The target is a pentapeptide repeat-containing protein from flowering plants (Mesangiospermae), and the sequence used here may be just one domain of it.

Target sequence: QGADLSDADLRNADFSLANVTKVNLTNANLEGALVTGNTSFKGSNIYGADFTDVPLRDDQRDYLCKIADGVNTTTGNATKETLFCK

The starting design is a 91-residue helical minibinder: DESPGERARRLMMQMRAMLSLEMIAKRAQYLIERIEEEGGSRRLLRRVKRLRREVLDYIERQRRSPDNEAAARFIERARARVREMVAEHRQ

Modelled complex:
Amino acid sequence: QGADLSDADLRNADFSLANVTKVNLTNANLEGALVTGNTSFKGSNIYGADFTDVPLRDDQRDYLCKIADGVNTTTGNATKETLFCK
Amino acid sequence: DESPGERARRLMMQMRAMLSLEMIAKRAQYLIERIEEEGGSRRLLRRVKRLRREVLDYIERQRRSPDNEAAARFIERARARVREMVAEHRQ
Repeated sequence: QGADLSDADLRNADFSLANVTKVNLTNANLEGALVTGNTSFKGSNIYGADFTDVPLRDDQRDYLCKIADGVNTTTGNATKETLFCK
Repeated sequence: DESPGERARRLMMQMRAMLSLEMIAKRAQYLIERIEEEGGSRRLLRRVKRLRREVLDYIERQRRSPDNEAAARFIERARARVREMVAEHRQ
């Protein structure tokens, strides 16, 4: 919580028991990371974060889609596309 | 004899494998819809559809007879295939 994880390689990280609130995830690569319905991203910066294959409940995805922006500087994937936003 | 901790780790790995496989199938379906909507290559479309079927078939086999190490290898290969197909479609 409160950590700066910008540009971090977090592929397959396990956040099931972690609090991800108010974290800087700018350009982080979260491919395959595990989250649960209890994992909150509230207050976190996800600009350019890559959520490829991260399982999310519909309400979690909808929240992230409202604040998603940018393109990951390493993977080239747009954050909105990795979240299946409209 | 498997300890409680070893069992918990094994079951966690099974759950993660199933979630990853389901997400790959969903991503393949999303790509199919994008290719159809944007008028992309028919050859690429057939390849993505085949991949999605392979993943769905694998989900069924993994559910019936879990093998976490084999699943990890399949997932790694399937992710690479989807990544290549996405790049191909965007070109």

The site lies mostly in target loops. It mixes acidic residues (Glu31, Asp53 and the helical Glu81), polar Asn12 and nonpolar Leu34, Pro55 and Phe84, which the binder meets with helices 1 and 3. All structures and outcomes here are in silico predictions, with binding judged by a model's interface score. Each step changes the binder, starting from the best design so far, called the parent.

## Step 1: Position 16

Arg16→Glu replaces a helix 1 residue that hydrogen-bonds to the backbone of target Asn12 and Gly32 and rests against Leu34. Predicted binding is weaker. The model cannot place the variant with confidence; a carboxylate probably fails to replace arginine's hydrogen-bond donors and may be repelled by nearby target Asp14.

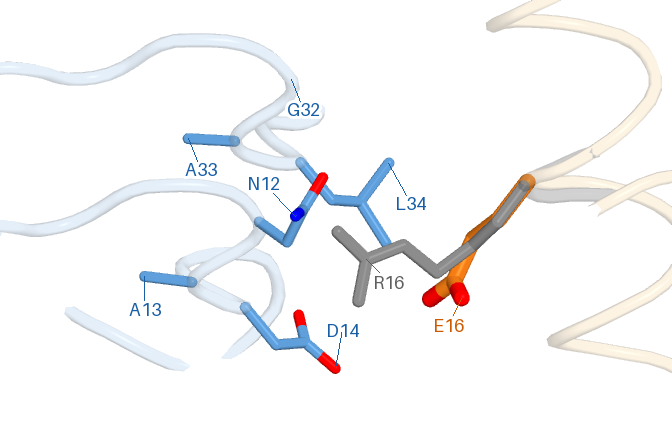
Arg16→Glu overlaid on the parent's pose near Asn12, Asp14, Gly32 and Leu34, with the old side chain gray, the new one orange and target residues blue. These views use one predicted model apiece and draw its polar contacts as dashes; some don't hold up in repeat predictions, and the text doesn't count them.

## Step 2: Positions 27 and 90

In Arg27→Tyr/Arg90→Ala, the first arginine forms a salt bridge with target Asp53 and lies against Thr52 and Phe84, while the second pairs with Glu81. The variant scores below the parent. No reliable pose emerges. Losing the salt bridges is a plausible cause, though neither change is tested alone.

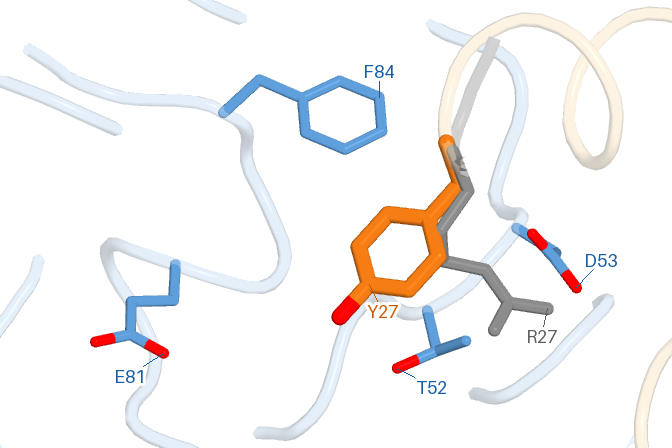
Arg27→Tyr superimposed on the parent's pose, with target Thr52, Asp53, Glu81 and Phe84.

## Step 3: Position 16

Arg16→His returns to the arginine that touches target Asn12, Gly32 and Leu34. Predicted binding is much stronger, and this becomes the parent. His16 keeps the hydrogen bond to the Gly32 backbone and packs against Asn12 and Leu34, while binder Met12 also gains contact with Leu34. A compact ring that can both pack and donate a hydrogen bond seems to fit here better than long arginine or acidic glutamate.

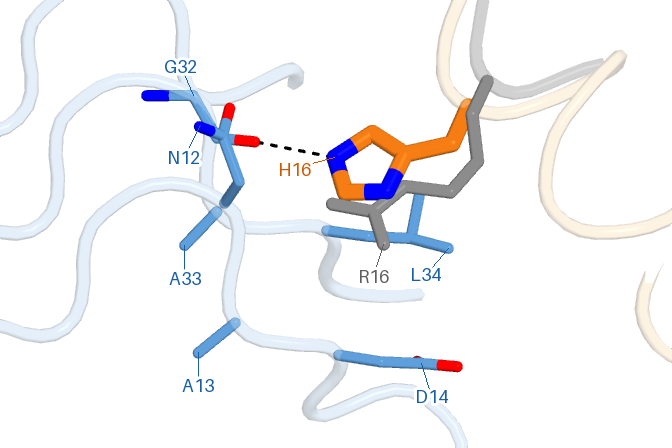
Arg16→His beside target Asn12, Gly32 and Leu34.

## Step 4: Positions 17, 85 and 89

Ala17→Leu/Met85→Leu/His89→Tyr alters residues in helices 1 and 3 that have no lasting contact with the target. The result is a far poorer predicted binder, with an uncertain pose. The contacts do not explain this, though disturbed packing within the binder is possible.

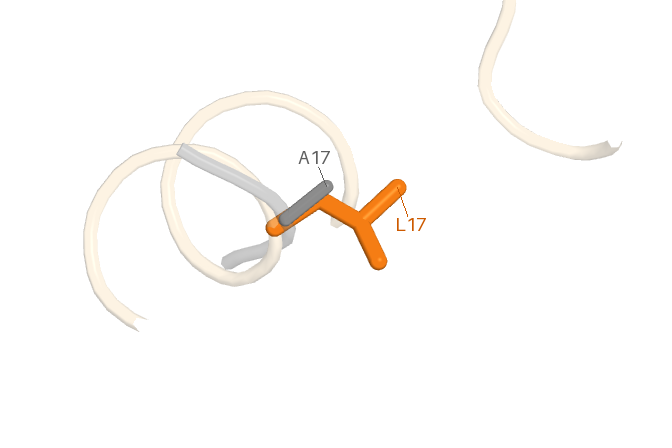
Ala17→Leu, with no target residue close enough to draw.

## Step 5: Positions 16, 19 and 27

His16→Arg/Leu19→Tyr/Arg27→Ile involves the histidine at target Asn12, Gly32 and Leu34, the leucine on Pro55, and the arginine at Thr52, Asp53 and Phe84. This design scores far below the parent and has no dependable pose. Undoing step 3 probably contributes, as may crowding Pro55 and giving up the Asp53 salt bridge.

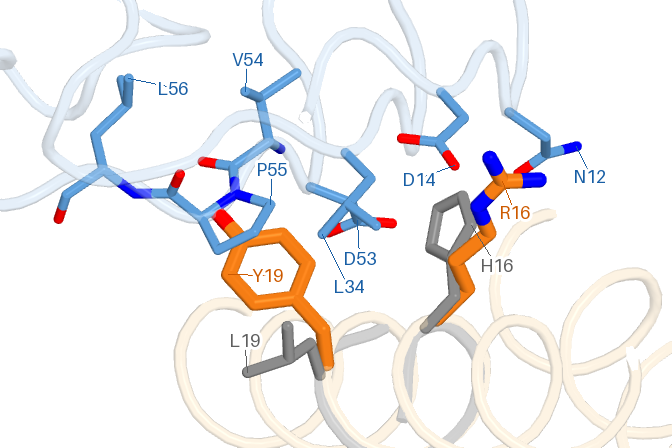
His16→Arg and Leu19→Tyr laid onto the parent's pose near target Asn12, Leu34 and Pro55.

## Step 6: Positions 23 and 90

In Met23→Phe/Arg90→Tyr, the methionine sits against target Asp53, Val54 and Pro55, and the arginine only grazes Glu81 in this parent. The variant is markedly inferior by the score, and its placement is uncertain. A rigid ring may not fit where flexible methionine does, but the change at 90 could also be responsible.

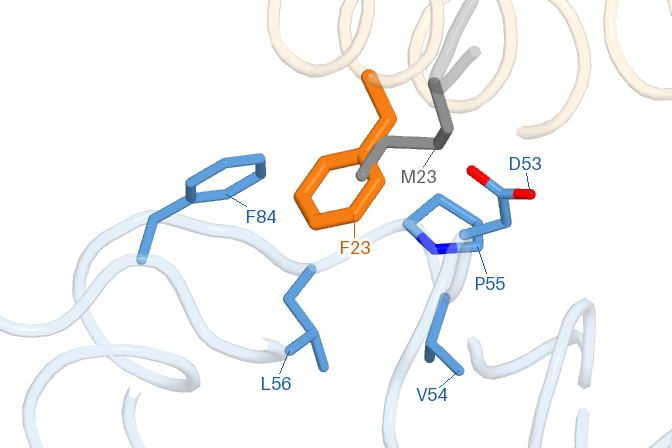
Met23→Phe with target Asp53, Val54, Pro55 and Phe84.

## Step 7: Positions 19, 34 and 79

Leu19→Phe/Arg34→Glu/Arg79→His replaces the leucine on target Pro55, an arginine without steady contact, and a well-connected helix 3 arginine. That last residue hydrogen-bonds to Asn12, leans on Glu31 and Asp53, and forms a salt bridge with Asp53. Predicted binding is much weaker, with no convincing pose. Lost positive charge opposite an acidic site, or added bulk at Pro55, could account for it.

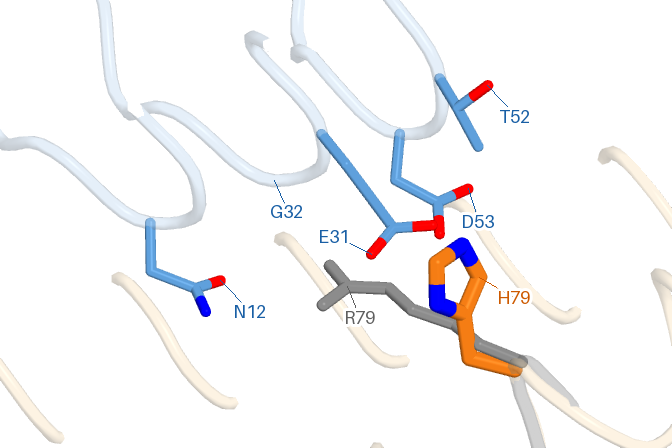
Arg79→His overlaid on the parent's pose among target Asn12, Glu31 and Asp53.

## Step 8: Position 79

Arg79→Lys keeps the positive charge at the position touching target Asn12, Glu31 and Asp53. The variant scores well below the parent, and the model finds no trustworthy pose. Charge alone appears insufficient: arginine's broad, flat guanidinium group can probably link Asn12 and Asp53 in a way that lysine's shorter side chain cannot.

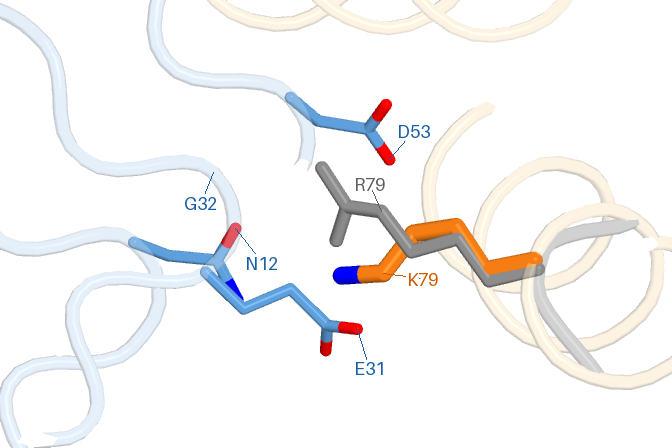
Arg79→Lys set on the parent's pose beside target Asn12, Glu31 and Asp53.

## Step 9: Positions 24, 83 and 90

In Ile24→Leu/Arg83→Tyr/Arg90→Glu, Ile24 brushes target Asp53, Arg83 forms a salt bridge with Glu31, and Arg90 lightly touches Glu81. This is a much poorer predicted binder, whose pose is unresolved. Removing the partner of Glu31 while placing an acid near Glu81 probably spoils the charge match, although the effects cannot be separated.

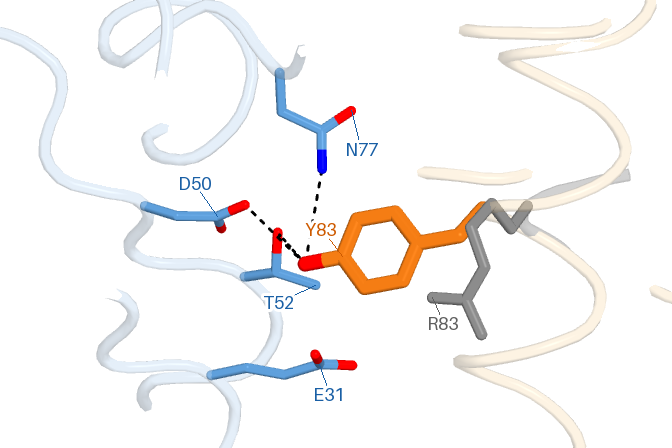
Arg83→Tyr near target Glu31, Asp50, Thr52 and Asn77.

## Step 10: Position 90

Arg90→Ile alone tests the residue that just reaches target Glu81. The design is far inferior by the score and cannot be placed reliably. So light a contact hardly explains so large a drop. Longer-range attraction to the acidic surface may matter, and branched isoleucine is also less favorable in a helix.

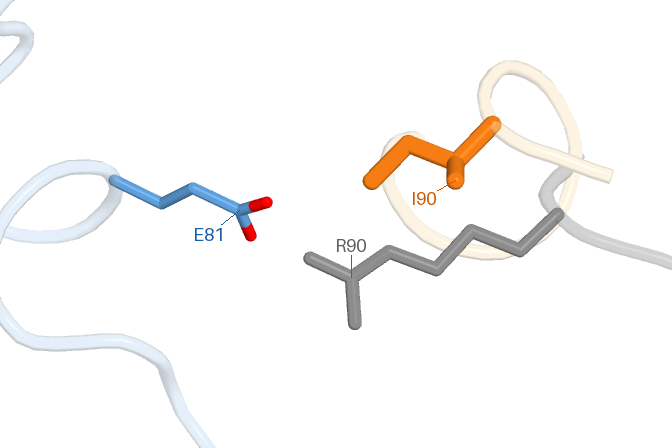
Arg90→Ile with target Glu81.

## Step 11: Position 79

Arg79→Met puts a long, uncharged side chain in place of the arginine at target Asn12, Glu31 and Asp53. Predicted binding is far weaker, and the pose is in doubt. Methionine can pack but offers neither a hydrogen-bond donor nor a charge. Together with step 8, this suggests that the guanidinium group itself matters.

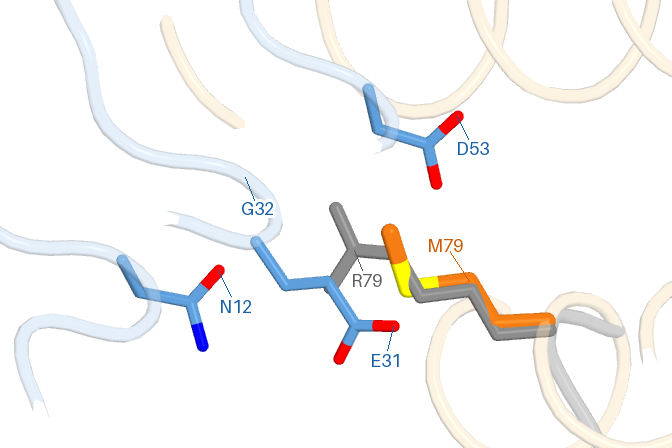
Arg79→Met superimposed on the parent's pose near target Asn12, Glu31 and Asp53.

## Step 12: Positions 12 and 31

Met12→Arg/Leu31→Tyr changes binder residues toward either end of helix 1: Met12 rests on target Leu34, and Leu31 has no steady contact. The variant scores above the parent and takes its place. Arg12 now grazes target Asp14, and Tyr31 just reaches Glu81. Each offers a hydrogen-bond donor to an acid at the edge of the site, which may help, but neither can be credited alone.

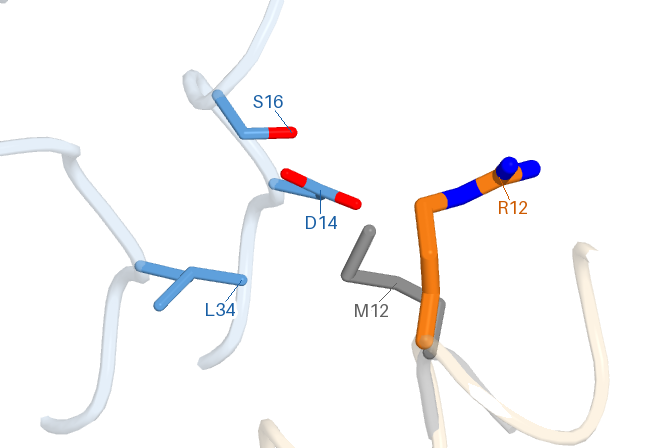
Met12→Arg beside target Asp14, Ser16 and Leu34.

## Step 13: Positions 19, 79 and 83

Leu19→Met/Arg79→Glu/Arg83→Glu alters the contact with target Pro55 and the arginines paired with Asp53 and Glu31. Predicted binding is much weaker, and no credible pose is found. The reversed charges probably turn attraction into repulsion, so little can be concluded about Met19.

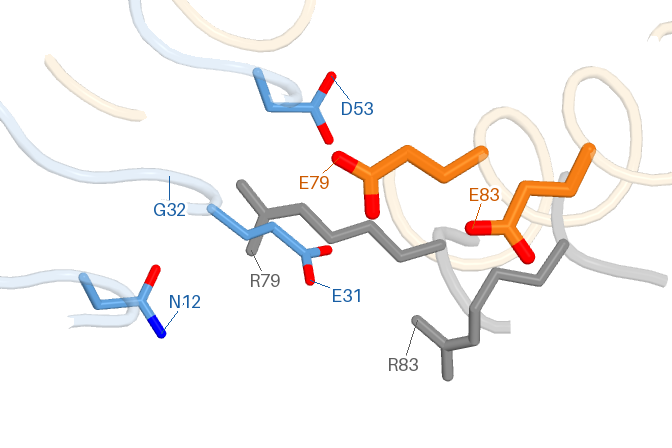
Arg79→Glu and Arg83→Glu with target Asn12, Glu31 and Asp53.

## Step 14: Positions 13, 41 and 82

Met13→Glu/Ser41→Asp/Val82→Ala changes residues in helix 1, a loop and helix 3, none in steady contact with the target. The design is superior by the score and becomes the parent. The new residues also stay clear of the target, but binder Tyr31 now packs against Glu81 and hydrogen-bonds to it, and Arg90 hydrogen-bonds to the Gly76 backbone. The benefit seems indirect, perhaps a small shift in how the helices sit, and cannot be assigned to any one change.

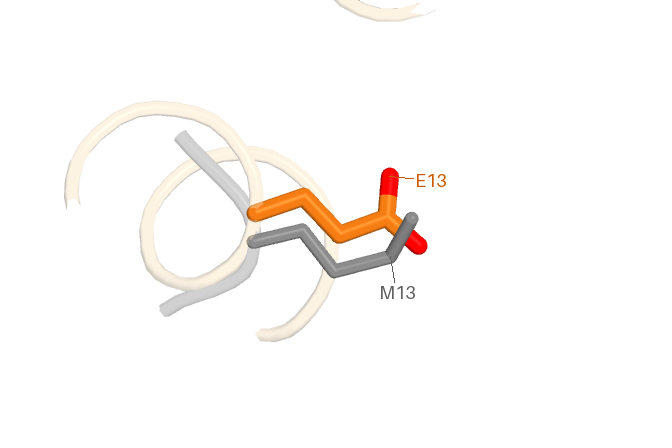
Met13→Glu, with no target residue near enough to show.

## Step 15: Position 23

Met23→Phe now comes alone, replacing the side chain nestled against target Asp53, Val54 and Pro55. The variant scores far below the parent and lacks a reliable pose. This change is therefore enough for a large drop, and it may have contributed in step 6. The surface seems to need a side chain that can bend to its contours.

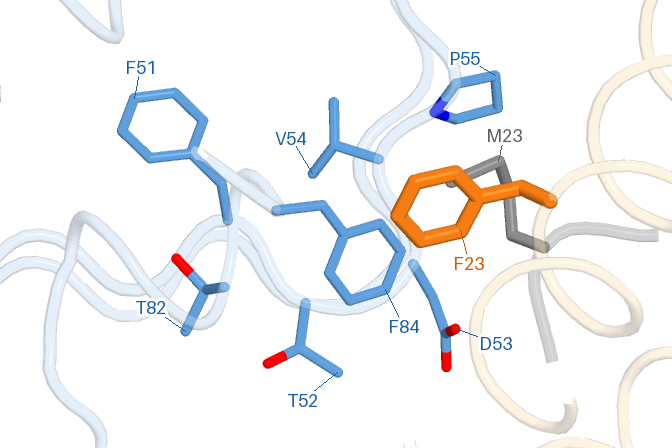
Met23→Phe near target Asp53, Val54, Pro55 and Phe84.

## Step 16: Positions 20, 31 and 83

In Ser20→Arg/Tyr31→Phe/Arg83→Leu, the serine skims target Gly32, the tyrosine packs and hydrogen-bonds with Glu81, and the arginine pairs with Glu31. The outcome is a far poorer predicted binder with no settled pose. Crowding at Gly32, the missing hydroxyl and the lost salt bridge are all possible causes.

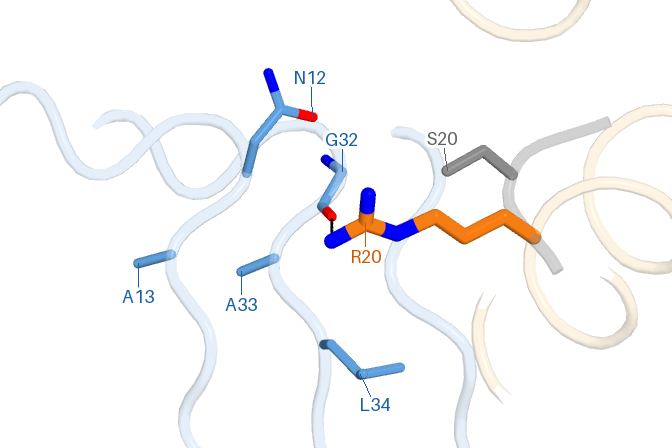
Ser20→Arg beside target Asn12, Gly32 and Leu34.

## Step 17: Position 30

Tyr30→Glu replaces the ring that lies against target Phe84. The variant is greatly inferior by the score, and its pose is uncertain. It probably loses aromatic packing while bringing a negative charge close to target Glu81.

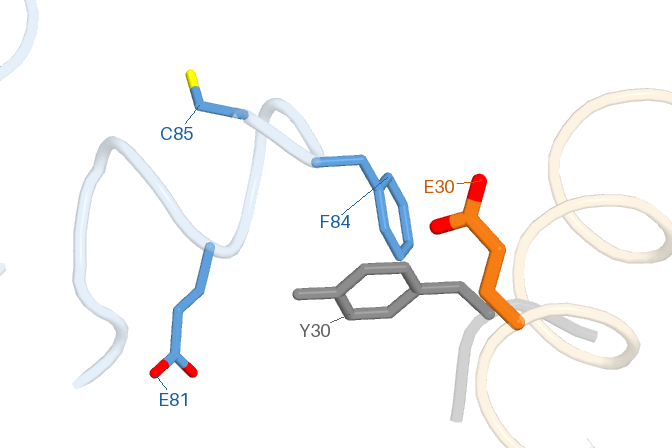
Tyr30→Glu with target Glu81, Phe84 and Cys85.

## What the target wants

The best design comes from step 14 and carries Met12→Arg/Met13→Glu/Arg16→His/Leu31→Tyr/Ser41→Asp/Val82→Ala. It scores far above the starting design, and its interface is predicted with confidence.

Final sequence: DESPGERARRLREQMHAMLSLEMIAKRAQYYIERIEEEGGDRRLLRRVKRLRREVLDYIERQRRSPDNEAAARFIERARARAREMVAEHRQ

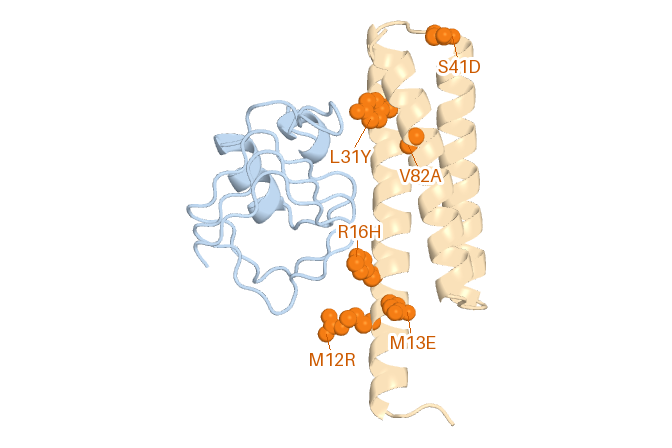
The final complex, with the target pale blue, the binder pale orange and side chains that differ from the start as orange spheres.

The predictions favor a binder that answers the target's acids with arginines. In the final model, binder Arg12 pairs with Asp14 and hydrogen-bonds to Ser16, Arg27 and Arg79 pair with Asp53, and Arg83 with Glu31. Arg34 and Arg90 form salt bridges to Glu81, which also accepts a hydrogen bond from Tyr31, and Arg90 bonds to Gly76 and Asn77 as well. Single changes support arginine most directly at 79, where even lysine scores far lower, and at 90.

Amid these charges, the predictions favor well-fitted packing: compact histidine at 16 against target Asn12, Gly32 and Leu34, flexible methionine at 23 along Asp53 to Pro55, and aromatic tyrosine at 30 on Phe84, which binder Lys26 and Arg27 also touch. Leu19 covers Pro55, though it is never changed alone.

They disfavor acids on the contact face, phenylalanine at 23 and replacement of the salt-bridging arginines. Positions away from the target can move predicted binding in either direction, so they deserve the same care.